Interviewer: The target is a type II toxin-antitoxin system HicB family antitoxin from Alphaproteobacteria.

Target sequence: MLDYYVALIHKEAGSDYGVMFPDFPGCISVGATYEEAISMGTEALALHVAGMIADGAAVPAPRSLEAIKAAGEDWIDWENAIVTVIPLLPIAQGKPQATNLSLDTGLVEAVDQYAQRAGLTRSAAFTEGARLLMQTRPAGKVDLPVRNKKSAKRAN

Starting binder: MTKEEIKEFIKELKKILKKEAKRFGENAEILEEAIDKALKEDFDSLEEVLDFLADKAKEKAKSRSQLVDLLNEIKFLFGMAGYKVDGIYDYLN

Backbone model:
């Protein structure tokens, strides 16, 4: 499942198509055609978010079009905007580093099956899952169900 | 292109930047300073202007995401001024 972010595309006569993302101030792209603008916008979004993750920054969750409009941010130009959504696609940016994790075997098997269908490696699937967790639940806000309160009391 | 034509292109970049400044946020100030410095230089090509501005972006960026944004914004300015930039992400390496 991919996150889709609202994008605004503007074109004036005689100019290229400009793309902006209300959830990512400063994330911009340009294309000579509408289709190129979508393609370049998709790459720009992926690189921007990969940079945020590399910087240790929280990635904002996608806002709905209605929420963005209701926020009334003055830097967003709605006039003559083509409103669309662009998916956040995973891209490799850093060097892989081997690391050891102790994980539930059933979870690992489920992740492997998902990754195969999605065209991802196991590592990419876990990385994407961690990115989505950090994107939607910044540090100190993760509220996972506690299966056994007795076990939670023993956690050091 | 003549040196005069290159200088007029750089002036056009500044004009476009001022029109789009809200969209660029805090990056607008970084780019304006870089463009002002470029106006004081002599260039033999638009590729040299691109290299100069990309180098200024590398110097000023405080984060990876900001560098990505600055490079894409430089590409945006060039494109709006009539020059298509290919390979902008080569400057990330």
């Amino acid at each position: 499942m991919l996150d889709y972010y609202v994008a605004l595309i503007h074109k004036e006569a005689g100019s290229d198509y400009g793309v902006m993302f209300p959830d990512f101030p400063g994330c911009i792209s340009v294309g000579a055609t509408y289709e190129e603008a979508i393609s370049m916008g998709t790459e720009a979004l992926a690189l921007h978010v990969a940079g945020m993750i590399a910087d240790g920054a929280a990635v904002p969750a996608p806002r709905s079009l209605e929420a963005i409009k209701a926020a009334g941010e003055d830097w967003i130009d709605w006039e003559n905007a083509i409103v669309t959504v662009i998916p956040l696609l995973p891209i490799a940016q850093g060097k892989p580093q081997a690391t050891n994790l102790s994980l539930d075997t059933g979870l690992v098997e489920a992740v492997d099956q998902y990754a195969q269908r999605a065209g991802l490696t196991r590592s990419a699937a876990f990385t994407e899952g961690a990115r989505l967790l950090m994107q939607t639940r910044p540090a100190g806000k993760v509220d996972l169900p506690v299966r056994n309160k007795k076990s939670a009391k023993r956690a050091n | 292109m003549t040196k005069e034509e290159i200088k007029e292109f750089i002036k056009e970049l500044k004009k476009i930047l001022k029109k789009e400044a809200k969209r660029f946020g805090e990056n607008a100030e970084i780019l304006e300073e870089a463009i002002d410095k470029a106006l004081k230089e002599d260039f033999d090509s638009l590729e040299e202007v691109l290299d100069f501005l990309a180098d200024k972006a590398k110097e000023k960026a405080k984060s990876r995401s900001q560098l990505v944004d600055l490079l894409n914004e430089i590409k945006f300015l060039f494109g709006m001024a009539g020059y298509k930039v290919d390979g902008i992400y080569d400057y990330l390496n």

Designer: The structures and binding effects here, however plausible, are computed rather than measured.

Interviewer: The binder's Phe76, in helix 4, rests on the target's Gly18, Ile28 and Val30. Should I expect F76W to boost binding?

Designer: No, expect a large decline. Tryptophan meets the same residues, so contacts don't explain it, but its larger ring may fit poorly.

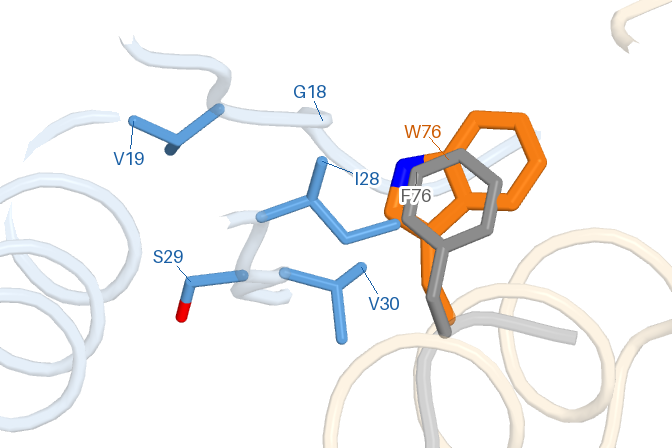
F76W beside target Gly18, Ile28 and Val30, with the old side chain gray, the new one orange and target residues blue. In every panel, a dashed line is a polar contact in that particular model; the description keeps to bonds found in a majority of the models.

Interviewer: Binder Glu73 lies against target Ile28. Does E73P improve predicted binding?

Designer: No, it makes it far worse. Proline only grazes target Gly26 and Ile28, and probably distorts helix 4.

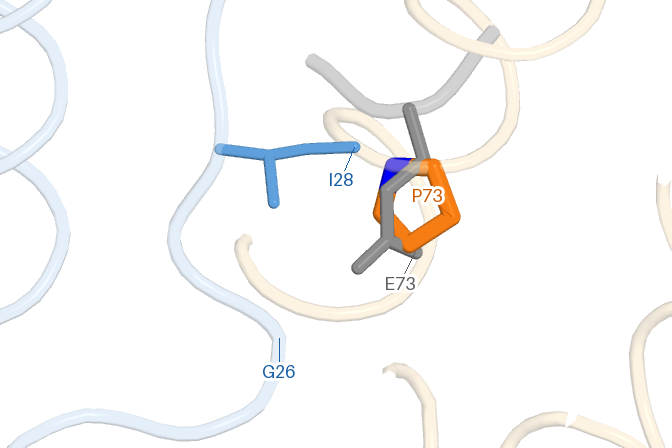
E73P with target Gly26 and Ile28.

Interviewer: Ser63, in a binder loop, hydrogen-bonds to target Asp55. How does S63N affect the computed favourability of binding?

Designer: It is essentially unaffected. Asparagine touches Asp55 without the bond, which suggests that bond is dispensable.

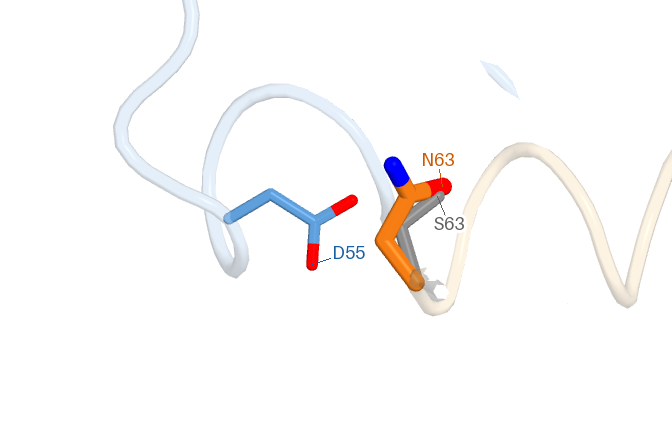
S63N with target Asp55.

Interviewer: Binder Ser65 sits on target Gly51 and Met52, and hydrogen-bonds to Asp55 through both backbone and side chain. Suppose S65N were present. Would predicted binding be poorer?

Designer: Yes, much poorer. The binder's placement becomes uncertain, so new contacts can't be read. This snug spot may need serine's small size.

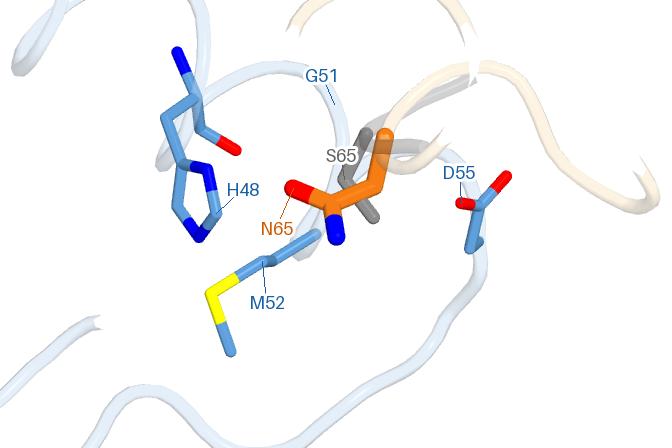
S65N with target His48, Gly51, Met52 and Asp55.

Interviewer: Binder Arg64 touches target Gly51 and makes a backbone hydrogen bond to Asp55, while binder Met80 leans on target Asp16. Should I expect R64Y+M80K to boost binding?

Designer: No, expect a steep decline. Tyrosine keeps Gly51 but loses the bond, and lysine only brushes target Glu12, Ser15 and Asp16. Either swap could be responsible.

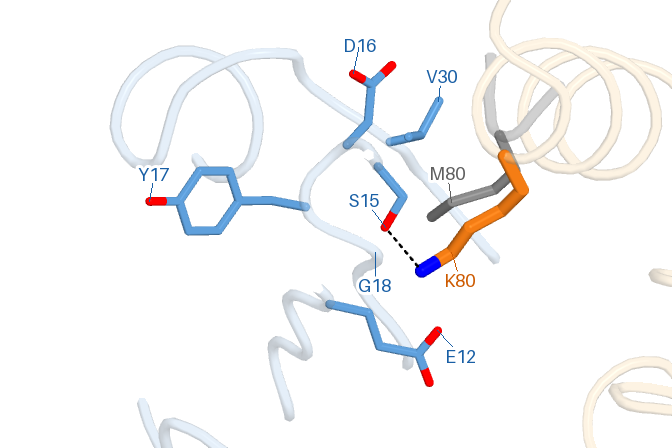
M80K with target Glu12, Ser15 and Asp16.

Interviewer: Lys19, in the binder's helix 1, forms a salt bridge with target Glu12. Does K19E improve predicted binding?

Designer: No, it makes it worse. Glutamate finds no steady partner, presumably because an attraction has become a repulsion.

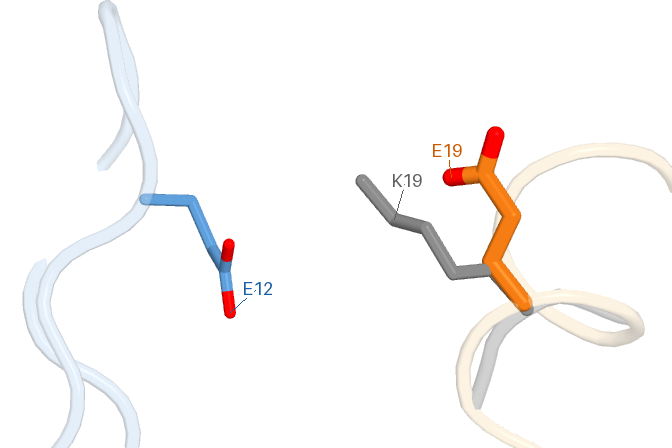
K19E with target Glu12.

Interviewer: Binder Ile10 has no steady target contact, and Arg23 lies on target Met20 and Ile28. How does I10L+R23W affect the computed favourability of binding?

Designer: It goes up, making this candidate the best design so far. Leu10 stays off the interface. Trp23 keeps both contacts, adds target His10 and forms a backbone-to-backbone hydrogen bond with Gly26. A broad ring plausibly suits this largely nonpolar patch, though the swaps aren't separated.

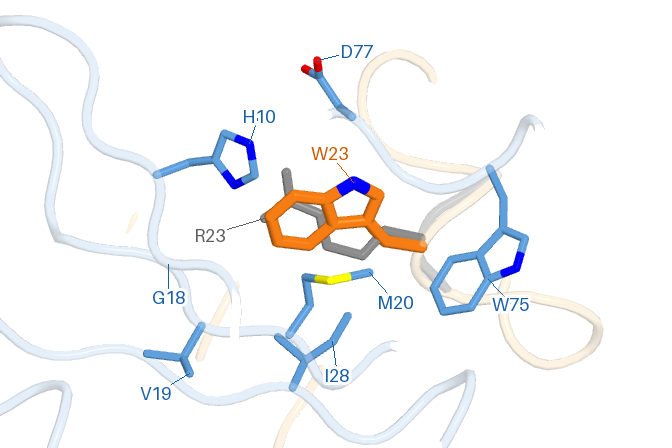
R23W with target His10, Met20 and Ile28.

Interviewer: Binder Lys22 rests on target Trp75, and binder Val68 on target Leu47. Suppose K22R+V68G were added. Would predicted binding be poorer?

Designer: Yes, far poorer. Arginine keeps Trp75 and bonds to target Asp74's backbone, but glycine hardly reaches Leu47. The binder shifts, and its Ser65 loses some contacts. I suspect glycine, which removes hydrophobic packing and tends to loosen helices.

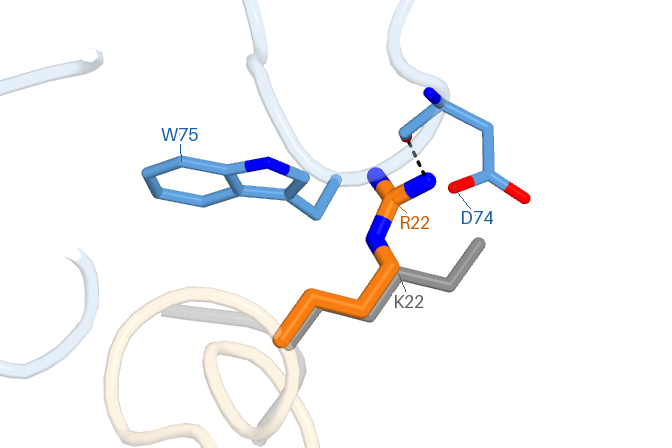
K22R with target Asp74 and Trp75.

Interviewer: Binder Asn72 only skims target Ile28 and Ala44. Should I expect N72S to boost binding?

Designer: No, expect little change. Serine skims them too. The binder's Trp23 loses its backbone bond to target Gly26, apparently at little cost.

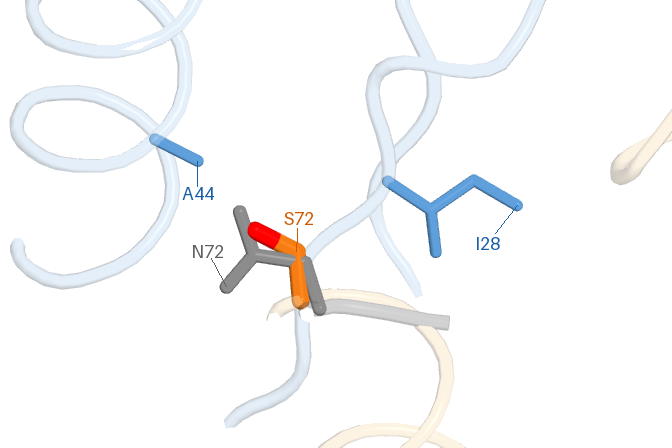
N72S with target Ile28 and Ala44.

Interviewer: Back to binder Glu73, against target Ile28. Does E73Q improve predicted binding?

Designer: Yes, greatly, and this becomes the best design so far. Glutamine keeps Ile28 and hydrogen-bonds to target Gly26's backbone, while Trp23's bond there goes. An amide can donate a hydrogen bond where charged glutamate cannot, and shedding charge beside nonpolar Ile28 probably helps.

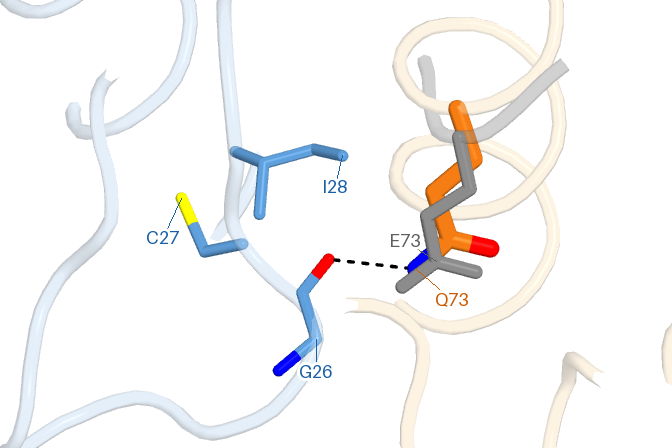
E73Q with target Gly26, Cys27 and Ile28.

Interviewer: Binder Asn72 lightly touches target Ile28 and Ala44, and Tyr83, in a binder loop, has no steady target contact. How does N72D+Y83D affect the computed favourability of binding?

Designer: It goes down sharply. Neither aspartate gains a partner, the binder shifts, and its Trp23 leaves target His10. Extra negative charge may suit this acidic surface badly, or Tyr83 may support the binder's fold.

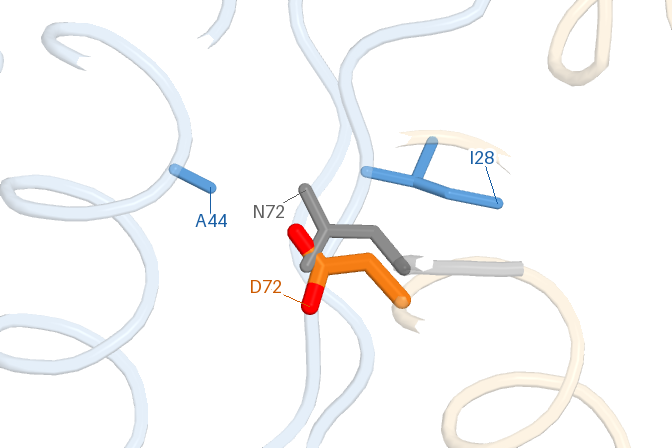
N72D with target Ile28 and Ala44.

Interviewer: Binder Arg64 meets target Gly51 and Asp55, and binder Met80 meets target Asp16. Suppose R64W+M80L were present. Would predicted binding be poorer?

Designer: Yes, poorer. Tryptophan keeps Gly51 without the backbone bond to Asp55, and leucine touches target Glu12 instead of Asp16. The binder moves and loses Lys19's salt bridge. Both aromatics at 64 lose the Asp55 bond, but each comes with a swap at 80, so the cause stays open.

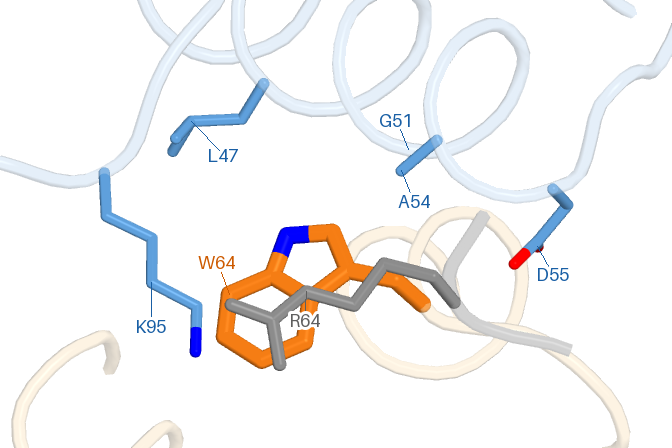
R64W with target Gly51, Ala54 and Asp55.

Interviewer: Binder Glu20 sits near the like-charged target Glu12. Should I expect E20K to boost binding?

Designer: No, expect about the same. Lysine scarcely reaches Glu12, so charge here probably matters little.

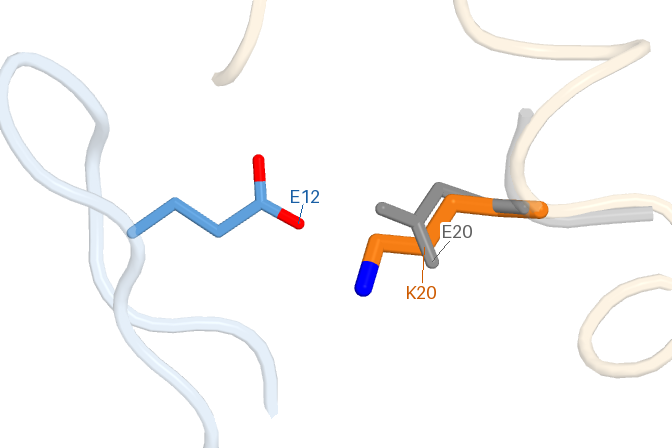
E20K with target Glu12.

Interviewer: Binder Phe76 covers target Gly18, Ile28 and Val30, with binder Met80 on target Asp16. Does F76W+M80K improve predicted binding?

Designer: No, it makes it much worse. Tryptophan loses Gly18, lysine only grazes target Ser15 and Asp16, and the binder's Lys19 loses its salt bridge. F76W is damaging alone, so it could explain the drop.

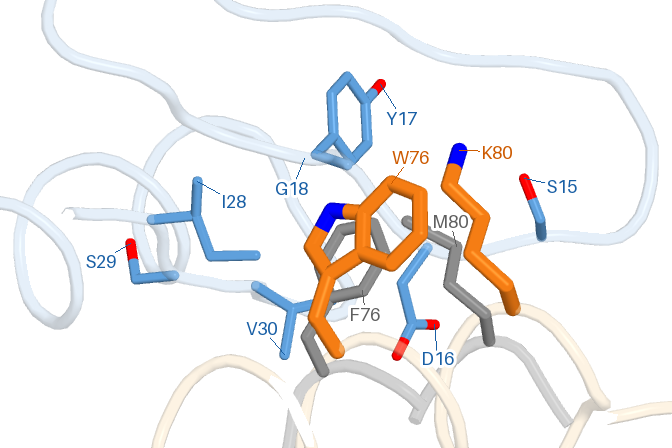
F76W+M80K with target Asp16, Gly18, Ile28 and Val30.

Interviewer: Binder Lys22 now bonds to target Asp74's backbone and rests on Trp75. How does K22R alone affect the computed favourability of binding?

Designer: It is roughly unaffected. Arginine keeps Trp75 and trades the bond for contact with target Asp77, seemingly an even exchange. That strengthens the case against V68G in the earlier pair.

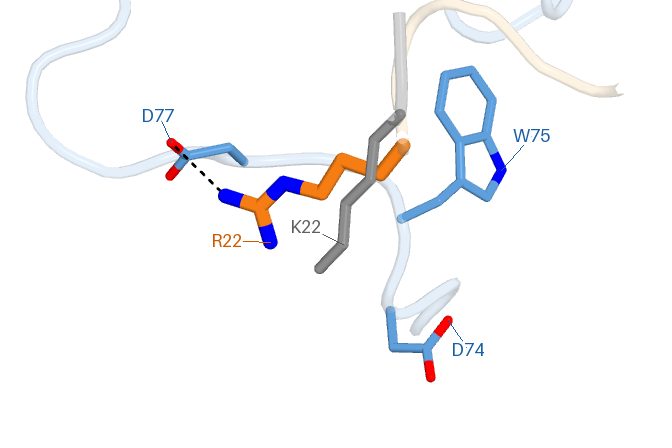
K22R with target Asp74, Trp75 and Asp77.

Interviewer: Binder Lys22 has those same contacts, and binder Lys75 lies on target Val30. Suppose K22R+K75R were present. Would predicted binding be poorer?

Designer: No, better, and this is now the best design so far. Arg22 keeps target Trp75 and forms a salt bridge with Asp77. The binder's Arg75 hydrogen-bonds to target Ser29 and lies against Met40, probably helped by its longer reach. Since K22R alone is neutral, K75R likely drives the gain, alone or with Arg22.

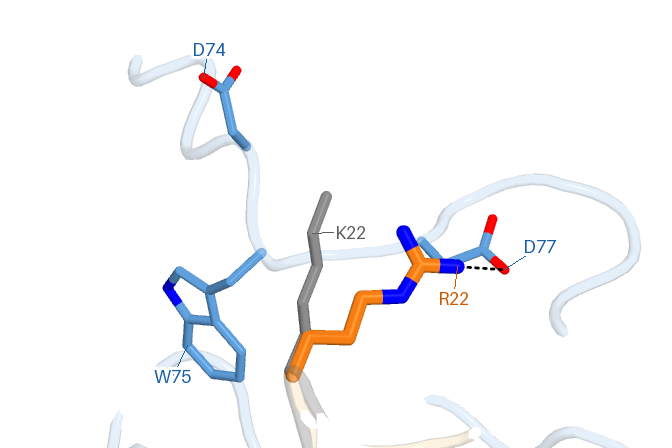
K22R with target Asp74, Trp75 and Asp77.

Interviewer: Binder Trp23 now spans target His10, Gly18, Val19, Met20 and Ile28, while binder Gln73 bonds to target Gly26 and touches Ile28. Should I expect W23L+Q73F to boost binding?

Designer: No, expect a decline. Leucine keeps only Met20 and Ile28, and phenylalanine touches Gly26 and Ile28 but cannot make the bond. Either loss could matter.

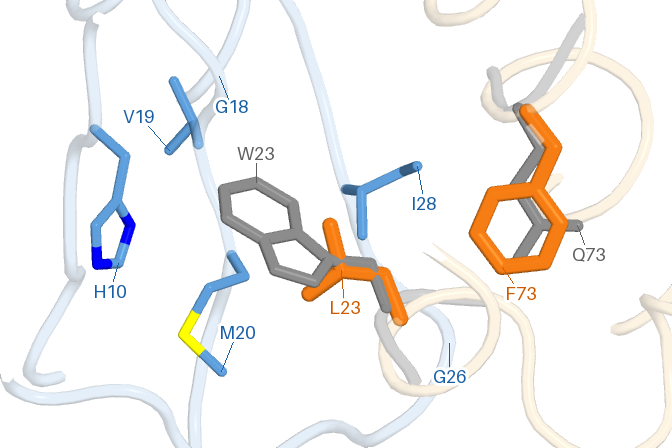
W23L+Q73F with target His10, Gly18, Met20, Gly26 and Ile28.

Interviewer: Which design is best overall?

Designer: The one carrying I10L+K22R+R23W+E73Q+K75R. It is predicted to bind far better than the start, with a confidently modelled interface.

Final binder: MTKEEIKEFLKELKKILKKEARWFGENAEILEEAIDKALKEDFDSLEEVLDFLADKAKEKAKSRSQLVDLLNQIRFLFGMAGYKVDGIYDYLN

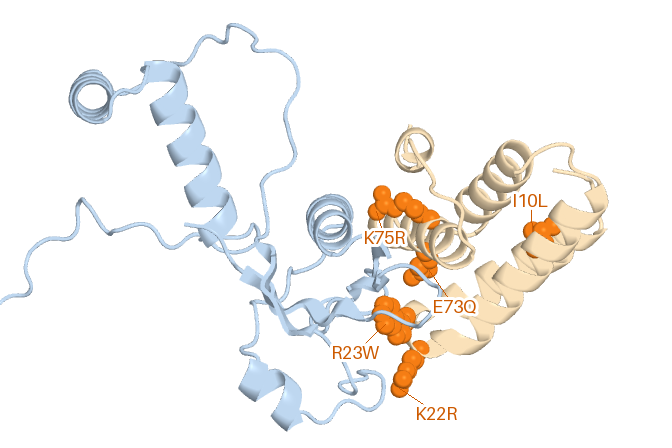
The final complex, with the target pale blue, the binder pale orange and side chains that differ from the start as orange spheres.

Interviewer: What does this target want from a binder?

Designer: The predictions favor aromatic cover for the strands around target Ile28, with a broad tryptophan at binder position 23 and phenylalanine at 76. They favor a neutral hydrogen-bond donor, Gln73, facing target Gly26. Against the target's helix, they favor the binder's small Ser65 by Gly51 and Asp55, and its hydrophobic Val68 on Leu47. Positive side chains suit the edges: binder Lys19 by target Glu12, and Arg22 by target Asp77 together with Arg75 by target Ser29.

Binder positions 20, 63 and 72 tolerate lysine, asparagine and serine respectively. The predictions argue against tryptophan at 76, asparagine at 65, glutamate at 19, and proline or probably glycine at the helix 4 contacts. Replacing Arg64 or Met80, or adding aspartates at 72 and 83, also looks risky, though that evidence comes only from paired swaps.